A phenylalanine on one of the target's helices lies among aromatic and aliphatic side chains from neighbouring helices and strands, forming a broad hydrophobic site. The target is a CdiI C-terminal domain-containing protein from Actinomycetes, possibly a single domain of it, and the binder is a nanobody. Every structure and outcome here is computed, and none is measured.

Target sequence: MDLIFWTVADYSRSWERALRELEASDNSTSCLISSITDPETANFIFCWPIYREGESVHVQNSIIFLDGLEEEFNPQEPWRYVEARSLVDEDGNQISEWSTTVSEVRRFRESIGGQ

Starting nanobody: EVQLVESGGGLVQAGDSLRLSCTASGRDASGYAVAWFRQAPGKEREFVSVILPVFGPPDYADSVRGRFSISADSAKNTVYLQMNSLKPEDTAVYYCAVAPAVEFNVGQWGKENSHWGQGTQVTVSS

Predicted starting complex, target first:
Amino acid sequence: MDLIFWTVADYSRSWERALRELEASDNSTSCLISSITDPETANFIFCWPIYREGESVHVQNSIIFLDGLEEEFNPQEPWRYVEARSLVDEDGNQISEWSTTVSEVRRFRESIGGQ
Amino acid sequence: EVQLVESGGGLVQAGDSLRLSCTASGRDASGYAVAWFRQAPGKEREFVSVILPVFGPPDYADSVRGRFSISADSAKNTVYLQMNSLKPEDTAVYYCAVAPAVEFNVGQWGKENSHWGQGTQVTVSS
Repeated sequence: MDLIFWTVADYSRSWERALRELEASDNSTSCLISSITDPETANFIFCWPIYREGESVHVQNSIIFLDGLEEEFNPQEPWRYVEARSLVDEDGNQISEWSTTVSEVRRFRESIGGQ
Repeated sequence: EVQLVESGGGLVQAGDSLRLSCTASGRDASGYAVAWFRQAPGKEREFVSVILPVFGPPDYADSVRGRFSISADSAKNTVYLQMNSLKPEDTAVYYCAVAPAVEFNVGQWGKENSHWGQGTQVTVSS
């Protein structure tokens, strides 16, 4: 995979920040960047949108298209580019989704922060 | 450190099913990806399946997709590999392995932070 632009440490810091965003409120949205190349030359990046609804957390797999953005892509706040949760895409295809809980997310965040 | 114990291997007939288990002990494994690899005699170890229990969908090698299913029971710190429609070419020693989820996601599999089980033999006769 692509470690040329981001190191493991960069991904770890990004993921920790994104997961902390979910703890801000009972209904929040965040995003984990799963693969990123240089935004100045890339057309898109891969991410996992994360949607919190109370104690439930739902995770999807998505792409952020960089060439359609009105401003420079800010990888520090990837949740700003995530669309509202939907179970179907623009073409009517089902979007795969995984569910977990806030307590499992908190355990995970603490495990990467304590490395 | 995380310690891994595989179980569930055995001798079966082609077309049969078998379920492997990988139980972690020691540290809480919630931040780890858990994967299955296999090694047939005279061949290199190959990837079979992976799960990130908190966030990621399971993934599979093309050779097993649709036949094998990986799942997790976080209460038991155990990951299962359900193997259906077994073929003689599935004969191998199956290993479970763990690595921190971030390292797995970025392809750092098999580095110093990876841990491997002892392996369990699966033999599929025709």

Residues are numbered sequentially along each chain, without an antibody numbering scheme. The phenylalanine is target F108, and binder V54, F55 and A101 all rest against it at the start. Each candidate is made from the best design so far and compared with it. Substitutions always refer to the binder.

If G31L+L52P were made, would you predict a stronger or weaker binder?

Result: Weaker. Binder G31 in CDR1 only grazes target F108 and S111, while L52 in CDR2 lies against target W48. The candidate cannot be placed reliably on the target, so its contacts are unknown. Leucine may crowd the space beside F108, or proline may distort CDR2, but the two effects cannot be separated.

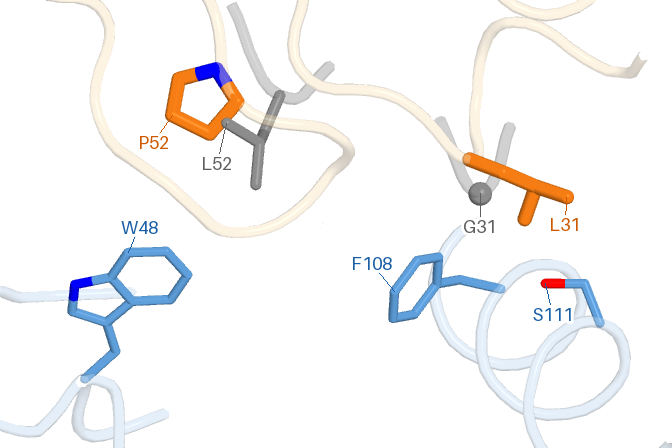
G31L+L52P near target W48, F108 and S111, with old side chains gray, new ones orange and target residues blue. The close-ups each come from a single predicted structure, whose polar contacts are dashed; some don't hold up in repeat predictions, and the text doesn't count them.

In your opinion, does F55Y+G107S push the predicted affinity up or down?

Result: Down, a long way. Binder F55 in CDR2 fills a hydrophobic pocket lined by target L19, L32, W48, I50, V59, V105 and F108. Binder G107 in CDR3 just brushes target M1. No dependable binding position emerges for the candidate. Tyrosine would bring a hydroxyl into oily surroundings, and serine could restrict a bend that glycine allows.

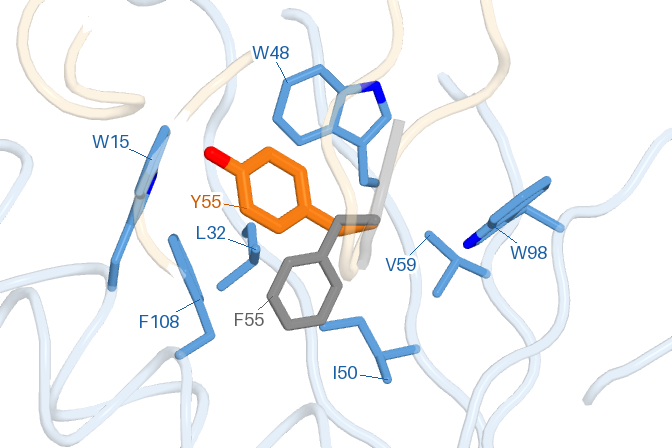
F55Y from the paired substitution, with target L32, W48, I50, V59 and F108.

Is the F55Y candidate expected to bind less or more avidly than the best design so far?

Result: Less avidly. The hydroxyl alone is enough to leave the binding position uncertain, perhaps because it adds length and needs a hydrogen-bond partner in a pocket that already accommodates phenylalanine. The drop is smaller than with the pair, suggesting that G107S adds a cost of its own alongside tyrosine.

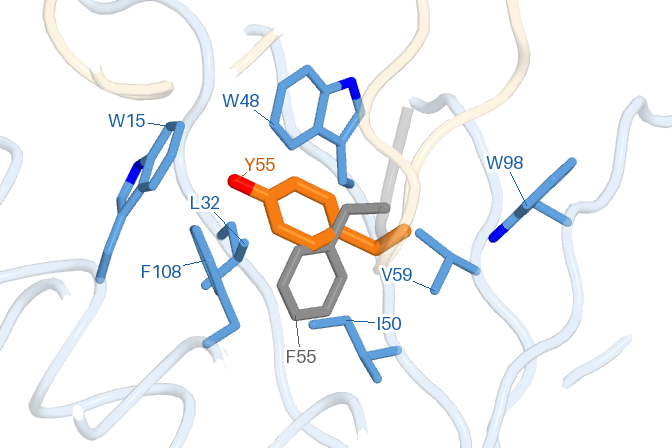
F55Y alone, with target L32, W48, I50, V59 and F108.

Does D28T+F55N strengthen the modelled binding?

Result: No, it gets much weaker. Binder D28 in CDR1 forms a salt bridge with target R107, which uncharged threonine cannot make. Asparagine replaces the pocket-filling F55 ring with a small polar amide. Either change could hurt, and the model offers no trustworthy arrangement to tell them apart.

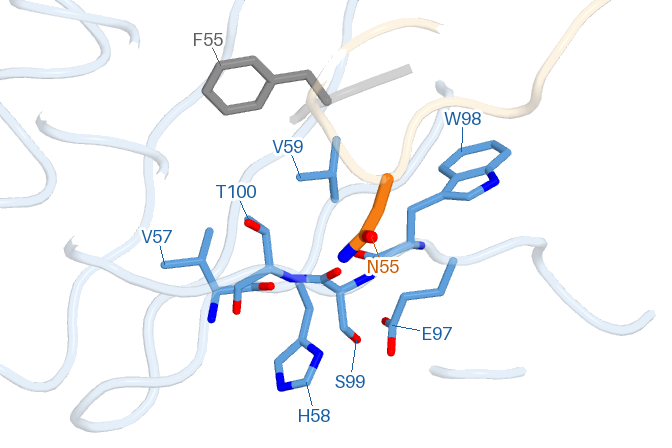
F55N, with the candidate laid onto the earlier design's pose, near target V59, W98 and T100.

With G31L+V54P, would you expect a stronger or weaker binder?

Result: Weaker. Binder V54 in CDR2 touches target E104 and F108, close to where binder G31 skims F108. The candidate's placement is uncertain. Proline constrains the backbone right beside F55, but G31L has now appeared in two weakened candidates and could be responsible instead.

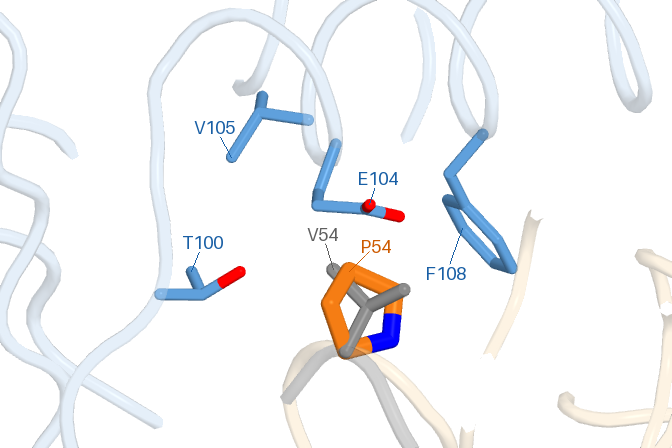
V54P beside target T100, E104, V105 and F108.

Would you say F55M moves the predicted affinity up or down?

Result: Neither direction, it seems. Methionine keeps the contacts with target L19, I50, V59, V105 and F108, while giving up L32 and W48. A flexible, nonpolar chain apparently serves this pocket as well as an aromatic ring. With no clear gain, the starting design remains the best so far.

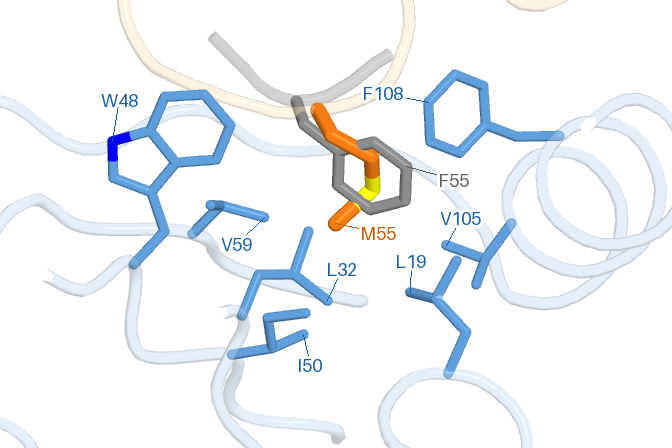
F55M among target L19, L32, W48, I50, V59, V105 and F108.

Should we predict the V54K+A101N candidate to bind less or more avidly?

Result: Far less avidly. Binder V54 and A101, the latter in CDR3, both present small nonpolar side chains to target F108. Larger, polar replacements probably suit that ring poorly, even with target E104 nearby as a possible partner for lysine. The model settles on no credible complex, and neither substitution can be singled out.

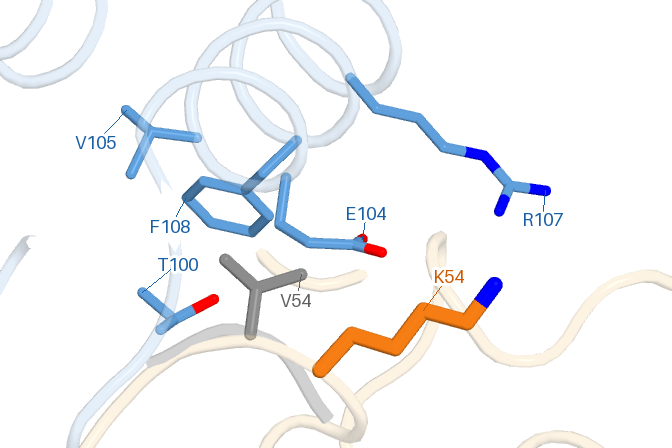
V54K near target E104, R107 and F108.

Does S30H strengthen the computed binding?

Result: No, it stays about the same. Binder S30 in CDR1 is barely within reach of target R107 and F108. Histidine extends further, leaning on R107 and hydrogen bonding to target E104, while binder F55 loses touch with target L19. The new bond may only replace one with water. The substitution is not kept.

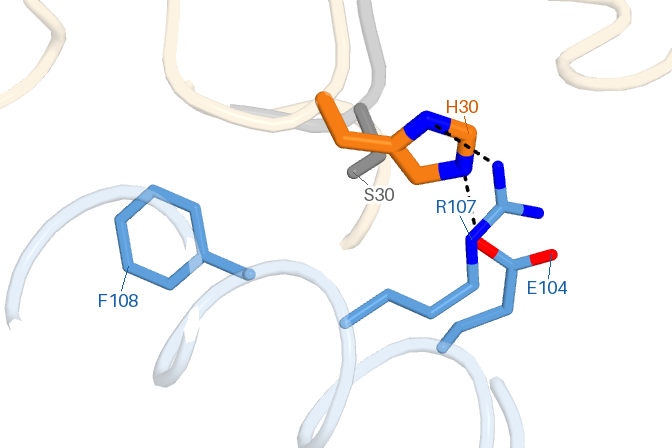
S30H beside target E104, R107 and F108.

If V106G+G110E were made in CDR3, would you predict a stronger or weaker binder?

Result: Weaker. Binder V106 rests against target L3 and Y11, whereas G110 has no lasting contact with the target. Glycine removes the valine's nonpolar surface, and both substitutions alter how freely the loop bends. These remain possible explanations only, because the candidate's binding position is unresolved.

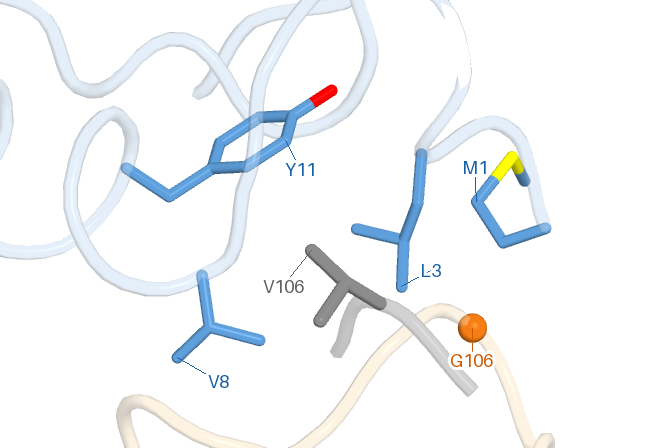
V106G, with the candidate laid onto the earlier design's pose, near target M1, L3, V8 and Y11.

What is your view: does L52R+V54L send the predicted affinity up or down?

Result: Down. Binder L52 lies against target W48, and V54 against target E104 and F108. Arginine introduces a charge beside the hydrophobic pocket, and leucine adds bulk beside the helix. Either might unseat CDR2, although the model gives no reliable picture of the new contacts.

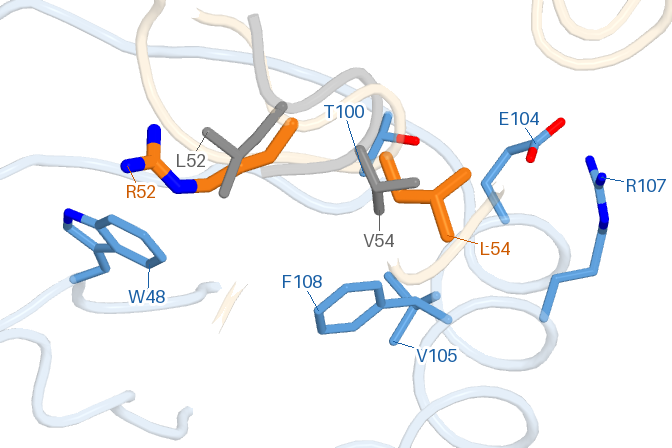
V54L+L52R with target W48, E104, V105 and F108.

Is the N105A candidate expected to bind less or more avidly?

Result: About equally avidly. Binder N105 in CDR3 touches target W15 and S34 and hydrogen bonds to the S34 backbone. Alanine gives up that bond but stays against W15 and also meets target W48. The bond appears dispensable here, perhaps offset by the nonpolar contact. The starting design still stands.

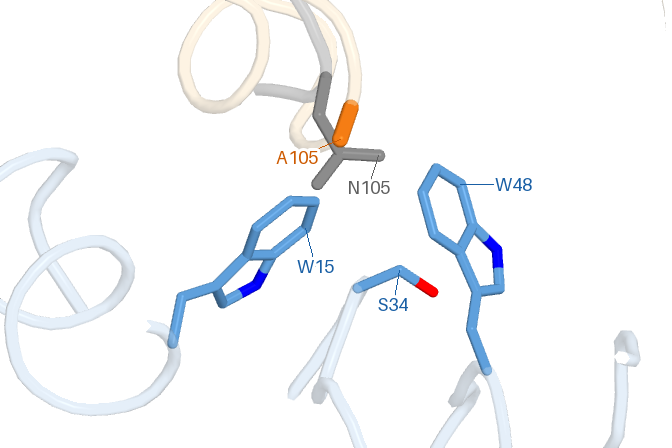
N105A beside target W15, S34 and W48.

Does V102Q strengthen the modelled binding?

Result: Yes, it does. Binder V102 in CDR3 sits against target Y11, S12 and W15. Glutamine keeps S12 and W15, reaches target V8 and I112, and hydrogen bonds to S12. Its longer chain plausibly suits a patch that is nonpolar apart from an available hydroxyl. Elsewhere, binder F104 gains contact with target W48, and binder Q108 leaves target L3. This candidate becomes the best design so far.

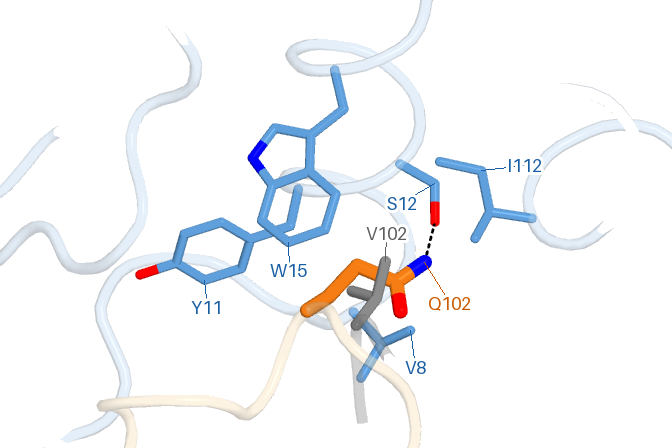
V102Q among target V8, Y11, S12, W15 and I112.

If A29I+V54A were added, would you expect a stronger or weaker binder?

Result: Stronger. Binder position 29 in CDR1 makes no consistent target contact before or after. At binder position 54, alanine retains the contact with target F108 and a backbone hydrogen bond to target T100, but no longer touches target E104. A smaller side chain may sit more easily against the helix, or isoleucine may support CDR1 from within. The contacts do not decide between these, and both substitutions are carried forward.

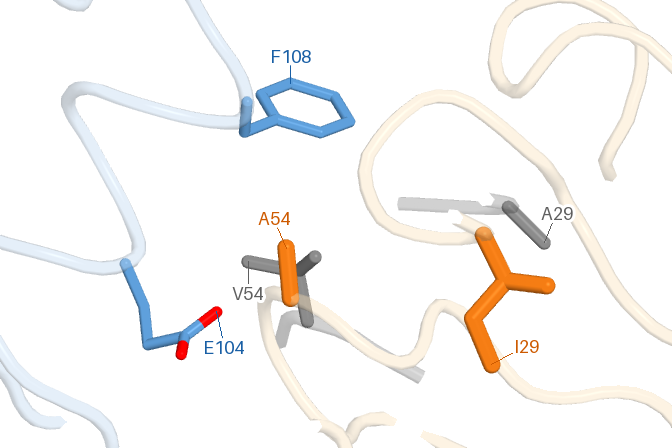
V54A+A29I with target E104 and F108.

In your judgment, does N105L push the predicted affinity up or down?

Result: Down. In the current design, binder N105 hydrogen bonds to the target S34 backbone and touches target S35. Leucine loses the bond and lies against target Y11, W15 and S34. Binder A101 gains target W15 and binder V106 settles against Y11, but binder F104 leaves target W48. Since alanine was tolerated in the starting design, leucine's bulk shifting CDR3 seems a likelier cause than the lost bond alone.

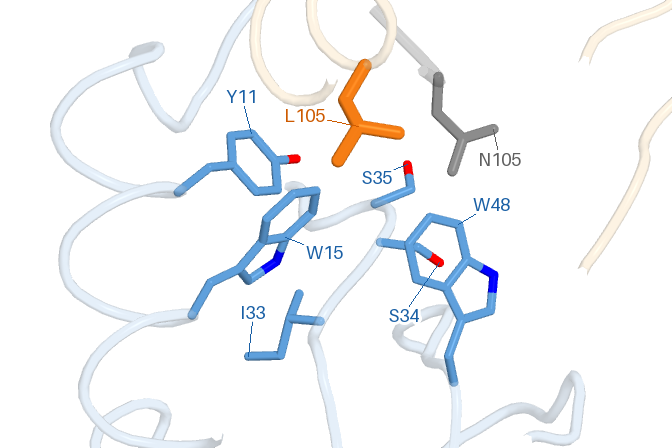
N105L near target Y11, W15, S34, S35 and W48.

Would you predict the V106R candidate to bind less or more avidly than the best design so far?

Result: About equally avidly. By now binder V106 only skims target I4 and Y11, and arginine finds no stable partner, although binder A101 picks up target W15. Little seems to be lost or gained at this position, and the candidate is set aside.

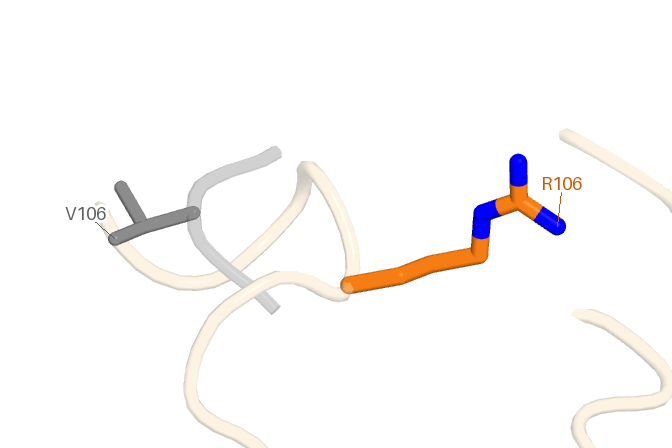
V106R, with the old binder laid onto the new pose and no target residue close enough to draw.

Does F55L+V106R strengthen the computed binding?

Result: Yes, it does. Binder F55 contacts target L19, L32, I50, V59, V105 and F108, of which leucine keeps only F108. Binder R106 now hydrogen bonds to the backbone of target W6 and lies along target Y11, and binder A101 again gains target W15. V106R alone made little difference, so F55L matters, either by itself or in partnership. Perhaps the smaller nonpolar side chain lets the nanobody settle where arginine can reach the backbone. Both substitutions are kept.

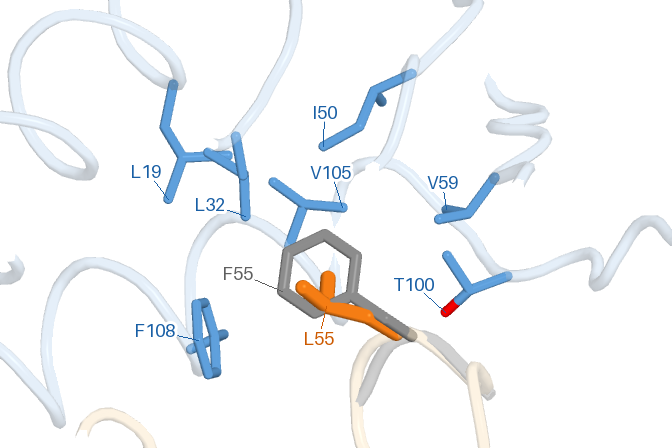
F55L with target L19, L32, I50, V59, V105 and F108.

If P57R+N105L were made, would you predict a stronger or weaker binder?

Result: Much weaker. Binder P57 in CDR2 nestles against target W48, V59 and W98. Arginine keeps both tryptophans and hydrogen bonds to target N61, but loses V59. Leucine at binder position 105 trades target S34 and S35 for M1, W15 and W48, with a backbone hydrogen bond to M1.

The changes spread: binder L55 gains target W48 and binder R106 gains target L3 and V8, while binder A101 leaves target W15 and binder Q102 leaves target Y11. The new contacts evidently do not compensate for this rearrangement. N105L was already unfavorable alone, and losing proline's rigidity may add to the cost.

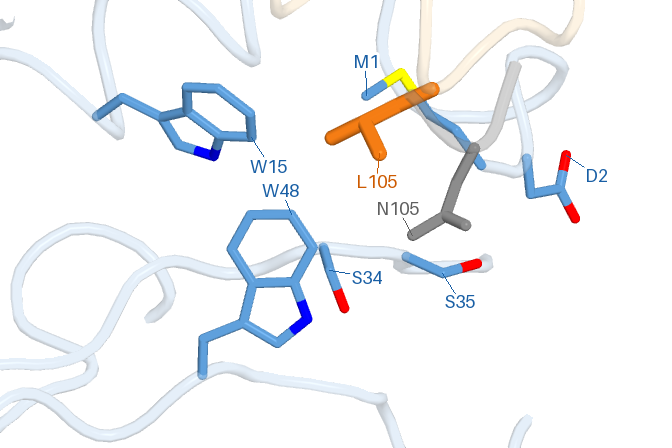
N105L near target M1, W15, S34, S35 and W48.

The best design overall carries A29I+V54A+F55L+V102Q+V106R. It is predicted to bind far better than the starting nanobody, and its interface is modelled with confidence.

Final nanobody: EVQLVESGGGLVQAGDSLRLSCTASGRDISGYAVAWFRQAPGKEREFVSVILPALGPPDYADSVRGRFSISADSAKNTVYLQMNSLKPEDTAVYYCAVAPAQEFNRGQWGKENSHWGQGTQVTVSS

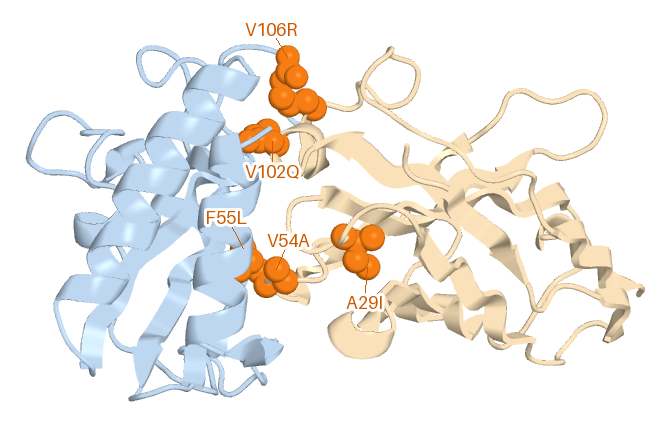
The whole final complex, with the target pale blue, the binder pale orange and side chains that differ from the start as orange spheres.

The predictions favor a binder that covers target F108 with modest nonpolar side chains, here A54, L55 and A101. Binder position 55 needs neither a ring nor the deepest fit: methionine is tolerated, and leucine is favored together with R106. Binder L52, P57, P58 and F104 continue the nonpolar surface across target W48, V59 and W98.

Around that core, the predictions favor polar groups with a partner in reach. Binder Q102 spans target V8, Y11 and W15 while bonding to S12, and binder R106 meets the target W6 backbone when L55 is present. The salt bridge from binder D28 to target R107 persists, though its value was never tested alone. Binder position 105 suits something small, such as asparagine or alanine.

The clearest things to avoid are tyrosine at binder position 55 and leucine at 105. Larger or polar side chains crowding target F108, and new prolines or charges in CDR2, also fare poorly in the predictions, although that evidence comes only from paired substitutions.